The target is the prevent-host-death protein from Actinomycetes: MSVATHHIYQSSDLAGSRRKEIVEAAQRGTTLLRTPSGDALAFLPRAELERLSHIRDHALGFVMLESALRRPRAERRATDFGAWAFASSLDEEQLAEFRDEVSDALMRAFSGVDVVDSLLDEWRATAAFMADADAVAALDGGIEGFHEVLRPEESED

The starting design is a 72-residue minibinder: MEEIFTFYKKIGNKEIYLIAIMEDDKIEKLKVEIIDPETGEPKKFTFSKDSEKSSRIFDLLKEIVIELRKKK

The site lies mainly along the target's C-terminal helices and the loop that follows. All target residues named here are numbered above 90, so lower numbers belong to the binder. The binder's first strand pairs with the loop, Thr6 and Tyr8 making backbone hydrogen bonds to target Val149 and His147. Its sheet and helix close around target Phe146, while Phe45 and Phe47 lie against the helix bearing target Phe129. All structures and binding outcomes here are computed predictions, with nothing measured at the bench.

The binder with Ser55Leu and Leu68Tyr, both in its helix, should bind less avidly than the parent, the best design so far. Leu55 reaches target Trp123, where serine only grazed Thr126. Tyr68 leaves Ile143 and Phe146 for His147 and Glu148, hydrogen bonding to the latter's backbone. Leaving that hydrophobic pair may cost more than the new contacts repay, and the starting design stays.

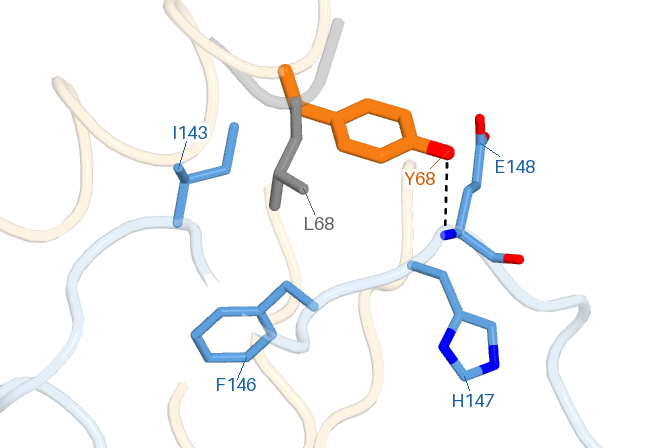
Leu68Tyr beside target Ile143, Phe146, His147 and Glu148, with the old side chain gray, the new one orange and target residues blue. Throughout, dashed lines are the polar contacts of just the one model drawn; a bond that most other predictions lack is treated as absent in the text.

The interaction made by the Lys9Glu and Phe45Arg variant is predicted to lose a great deal of strength against the parent. Lys9, on the first strand, normally hydrogen bonds to the backbone of target Ala138 and Glu144, and loop residue Phe45 covers Ala128, Phe129 and Ala135. The variant cannot be placed reliably, but glutamate would be a poor partner for backbone carbonyls, and arginine brings charge to a largely nonpolar patch.

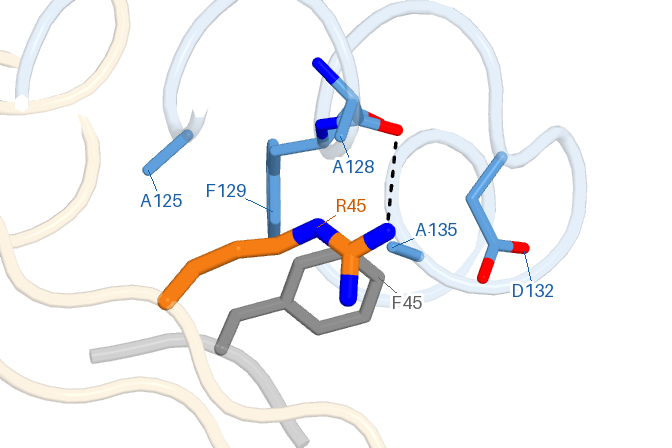
Phe45Arg with target Ala128, Phe129, Asp132 and Ala135.

Lys43Met, on the fourth strand, together with Phe45Met greatly impairs predicted binding. Lys43 gives up salt bridges to target Asp132 and Asp134, and both methionines settle around Phe129. Farther off, Phe7, Ile11 and Ile16 lose packing. The added hydrophobic contact seems a poor exchange for the charge pairs and the original seating of the sheet.

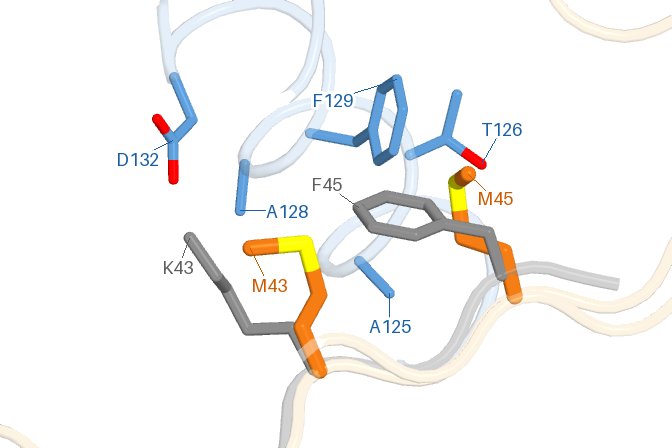
Phe45Met and Lys43Met near target Ala125, Phe129 and Asp132, with the parent laid onto the new pose.

Ile4Glu, Asp59Asn and Lys62Leu, compared with the parent, are predicted to roughly preserve affinity. Ile4 on the first strand only brushes target Arg151, and glutamate there finds no lasting partner. Helix positions 59 and 62 stay clear of the target before and after. Lys72 loses its salt bridge to Glu148, apparently at little cost. The substitutions are not kept.

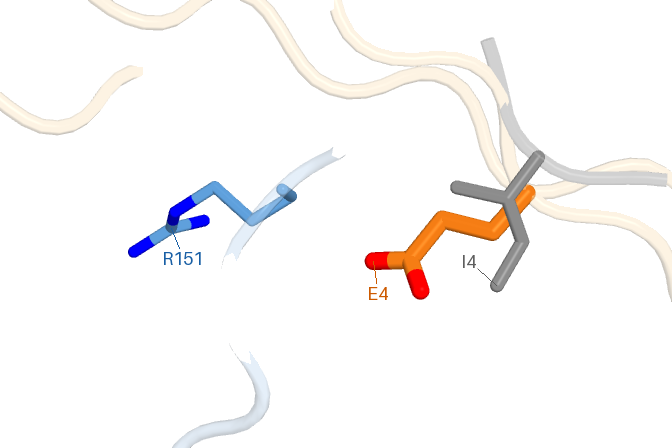
Ile4Glu with target Arg151.

The binder with Lys14Tyr and Leu18Gly, both on the second strand, should bind far less avidly than the parent. Tyrosine cannot reproduce the salt bridge from Lys14 to target Asp134, and glycine removes a side chain that rests on Phe146. Glycine may also loosen the sheet, though there is no trustworthy model of this complex to inspect.

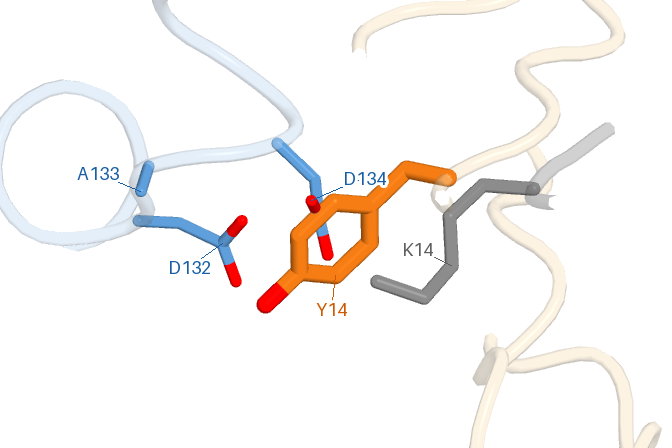
Lys14Tyr near target Asp132, Ala133 and Asp134, with the variant laid onto the parent's pose.

The interaction made by the Lys14Arg and Thr46Met variant is expected to lose strength. Arginine keeps both the packing and the salt bridge with target Asp134, loop position 46 gives up only a glancing touch on Ala125, and Tyr17 gains contact with Arg151. These contacts do not explain the decline.

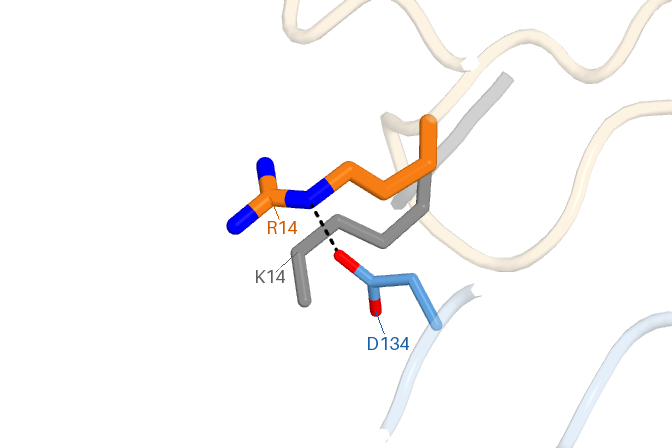
Lys14Arg with target Asp134.

Ile11Val, Phe45Val and Asp50Val together impair modelled binding. Val11 scarcely reaches the target, whereas isoleucine lay against Ala137 and Ala138. Val45 touches Ala125 but abandons the patch around Phe129. Removing Asp50 should relieve repulsion from target Glu122, yet the packing lost by shortening two hydrophobic side chains probably outweighs that relief.

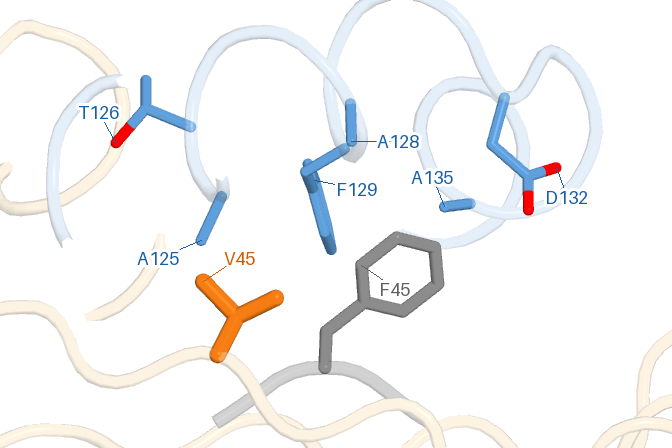
Phe45Val with target Ala125, Ala128, Phe129 and Ala135.

Ile34Val, Leu60Gln and Leu61Asn are predicted to reduce affinity relative to the parent. On the third strand, Val34 holds target Ala135 but lets go of Asp134. In the helix, Gln60 loses the contact leucine made with Leu139, and Asn61 now sits against that residue. A polar amide is plausibly poor cover for the target's leucine.

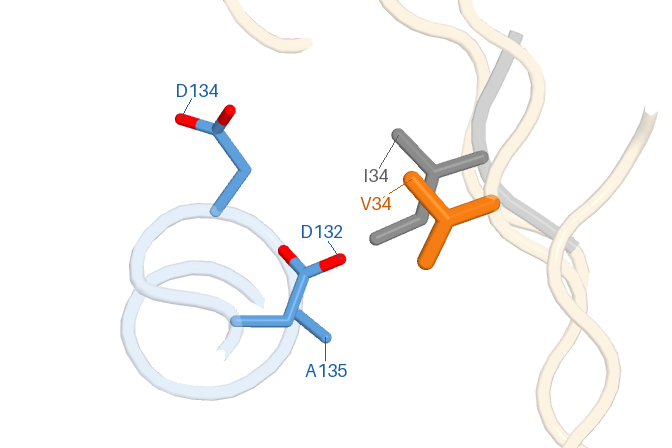
Ile34Val with target Asp132, Asp134 and Ala135.

The binder with Val32Ile, Phe45Leu and Leu68Thr should bind less avidly than the parent. Ile32, on the third strand, and Leu45 both stay on target Phe129, the leucine shifting toward Ala125 and Thr126. The small, polar Thr68 only skims Ile143 and Phe146, and Phe7 and Leu18 also come off Phe146. Uncovering that ring is a likely cause, although no substitution is tested alone.

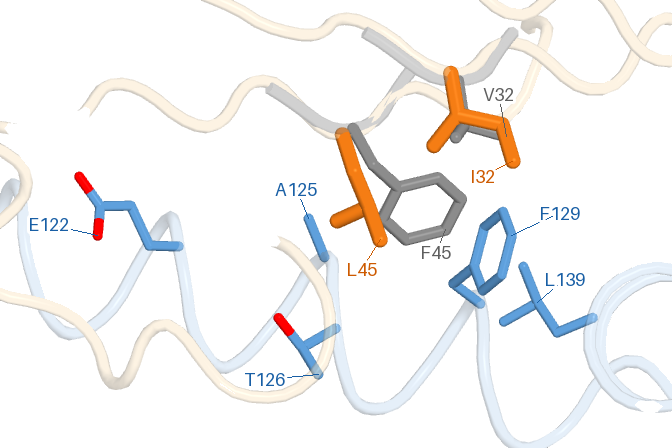
Phe45Leu and Val32Ile near target Ala125, Thr126 and Phe129, with the parent laid onto the new pose.

The interaction made by the Tyr8Ala, Lys14Tyr and Leu68Ile variant is computed to be weaker than the parent's. Ala8 preserves the strand pairing but has no ring to lay against target His147. Tyr14 touches Asp134 without the salt bridge, while Ile68 retains Ile143 and Phe146. The visible losses therefore point toward positions 8 and 14.

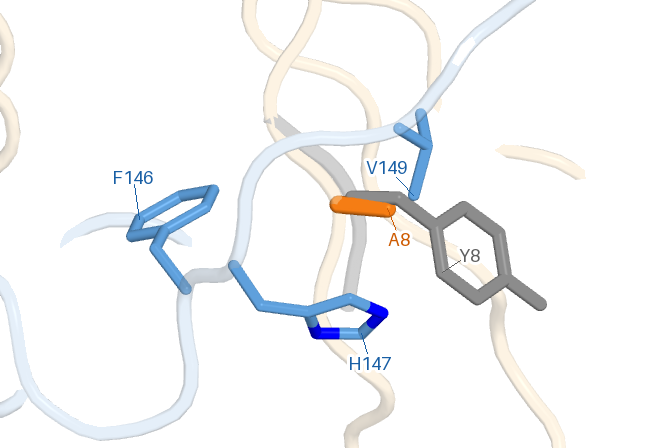
Tyr8Ala with target Phe146, His147 and Val149.

Phe7Leu, Glu52Tyr and Leu68Phe together hardly move predicted binding. Tyr52, early in the helix, replaces a salt bridge to target Arg108 with hydrogen bonds to Asp104 and Arg108 and packing against Ala105 and Val115. Leu7 loses His147, and Phe68 trades Ile143 for His147, but both remain on Phe146. Gains and losses may cancel, and the starting design remains the parent.

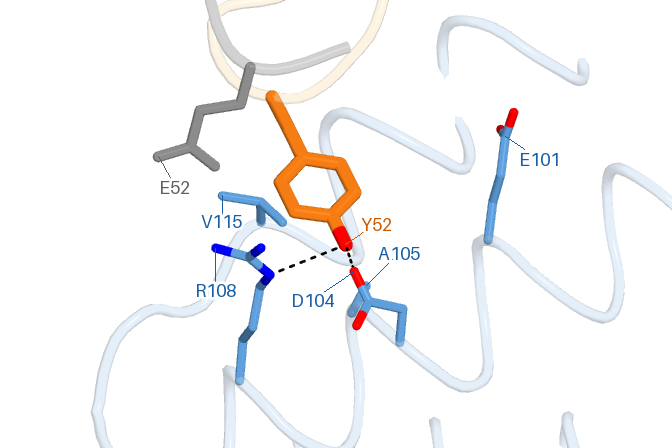
Glu52Tyr near target Asp104, Ala105, Arg108 and Val115, with the parent laid onto the new pose.

Phe45Tyr, Lys53Tyr and Ile57Val, compared with the parent, are predicted to enhance affinity. Tyr45 keeps a ring on target Ala128 and Phe129 and adds a hydrogen bond to Asp132. In the helix, where Lys53 met only Glu101, Tyr53 also lies against Ala105, Val115 and Leu119 and hydrogen bonds to Asp104 and Arg108. Val57 retains Thr126, Phe129 and Met130. Tyrosine seems suited to these surfaces, where nonpolar patches border charged groups, though the credit cannot be divided. All three substitutions pass into the new parent.

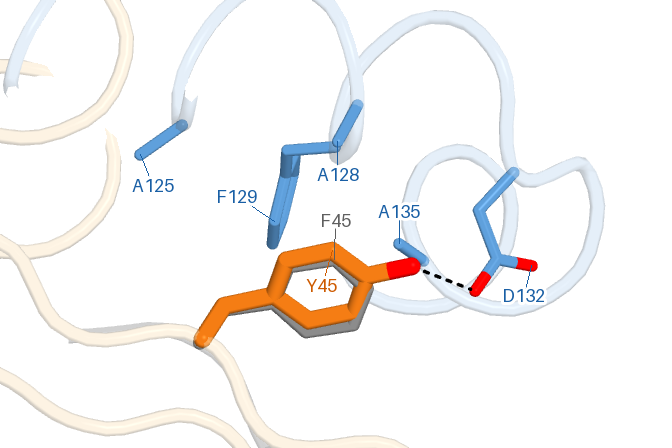
Phe45Tyr with target Ala128, Phe129 and Asp132.

The binder with Phe47Met, Ser48Gln and Arg56Asn should bind about as avidly as this parent. In the loop, Met47 covers target Ala125 and Phe129 as phenylalanine did, and position 48 still only grazes Glu122. Helix position 56 exchanges salt bridges to Glu93 and Glu97 for contact with Trp123. New hydrogen bonds from Asp50 and Ser51 to Glu122 may compensate. The parent is retained.

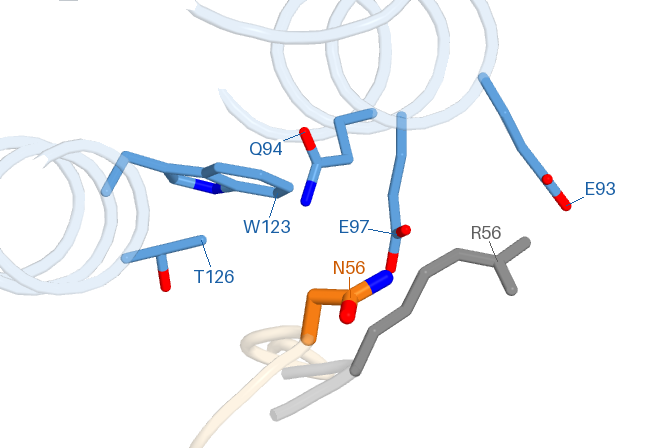
Arg56Asn with target Glu93, Glu97 and Trp123.

The interaction made by the Glu33Phe and Tyr45Leu variant is predicted to gain strength over the parent. Locally, it is hard to see why. Phe33, on the third strand, forfeits a salt bridge to target Arg151 and has no stable contact, while Leu45 drops the hydrogen bond to Asp132 and sits on Ala125 and Phe129. The binder shifts, however, bringing Ile11 onto Ala135 and Lys14 into a salt bridge with Asp132, while Phe7 leaves Phe146. The benefit may come from this reseating. Since Leu45 also appeared in a variant predicted to be weaker, its value may depend on the accompanying residues. Both substitutions are carried forward.

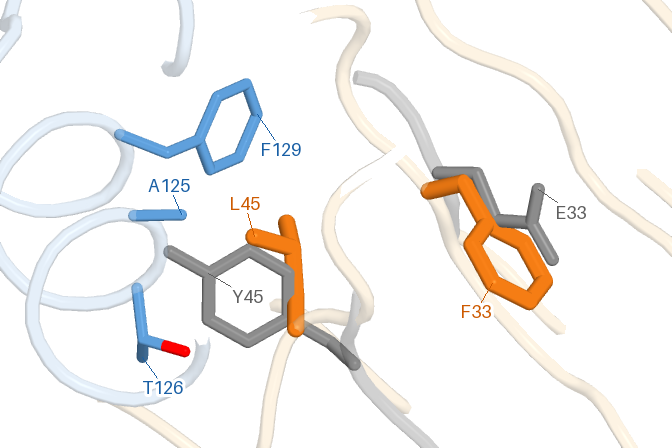
Tyr45Leu and Glu33Phe with target Ala125, Thr126 and Phe129, the parent laid onto the new pose.

Phe7His, Val57Trp and Ile64Gln together severely impair predicted binding. In the parent, Phe7 rests on target Glu148, Val57 on Met130, and helix residue Ile64 on Gly142, Ile143 and Phe146. No dependable arrangement emerges for the variant. Glutamine may be too polar for that hydrophobic cluster and tryptophan too bulky beside Met130, and the histidine could contribute too.

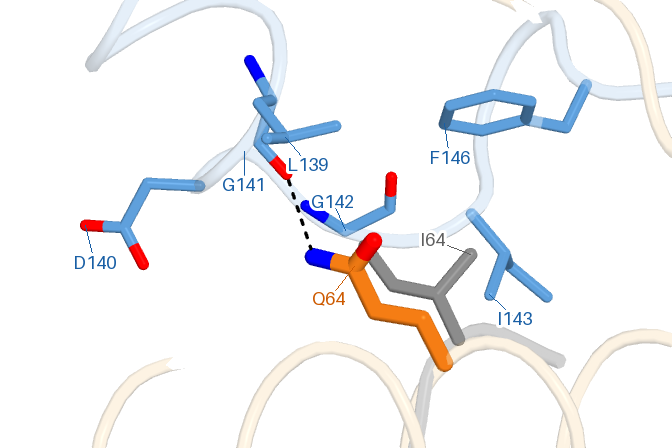
Ile64Gln with target Leu139, Gly142, Ile143 and Phe146.

Leu18Lys and Leu68Val are predicted to reduce affinity sharply relative to the parent. Both leucines lay against target Phe146, with Leu68 also covering Ile143, and neither replacement keeps a steady hold. Lys9 loses its hydrogen bonds to the backbone of Ala138 and Glu144, finding Gly145 instead. A charge on one side of Phe146 and a shorter side chain on the other probably spoil its pocket.

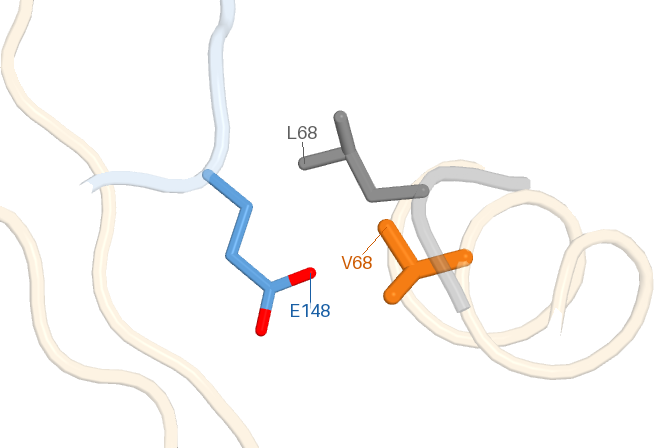
Leu68Val with target Glu148, the parent laid onto the new pose.

The best design carries Glu33Phe, Phe45Leu, Lys53Tyr and Ile57Val relative to the start, and is predicted to bind far better, with a confidently modelled interface. Its sequence is: MEEIFTFYKKIGNKEIYLIAIMEDDKIEKLKVFIIDPETGEPKKLTFSKDSEYSSRVFDLLKEIVIELRKKK

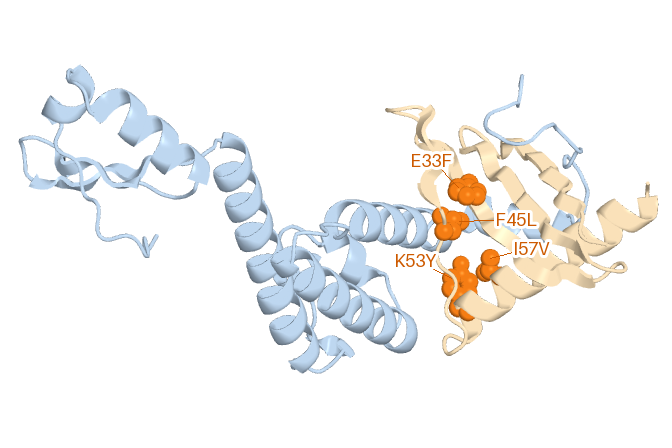
The final complex, with the target pale blue, the binder pale orange and side chains that differ from the start as orange spheres.

The predictions favor a binder that pairs a strand with the target's C-terminal loop and surrounds that region's hydrophobic side chains. Thr6 and Tyr8 provide the pairing, with the tyrosine ring against target His147, and Lys9 donates hydrogen bonds to the target backbone. Ile16, Leu18, Ile64 and Leu68 enclose Phe146, the last two also covering Ile143, while Leu60 and Leu61 cover Leu139 and Ile11 meets Ala135 and Ala138. These packing positions appear to want substantial nonpolar side chains. Lysine is favored at 14 and 43, facing target aspartates.

Along the target's helices, the preferences depend more on the pose. Position 45 stays on Phe129 in every parent, as phenylalanine, tyrosine or leucine. Tyr53 and Val57 finish against Met130, the tyrosine hydrogen bonding to its backbone rather than to Asp104 and Arg108, so contacts need rechecking whenever the binder moves. With the caution that every substitution came with others, the predictions argue against small or polar residues around Phe146 and Leu139, a charged or very short side chain at 45, and removal of the lysines at 9, 14 and 43.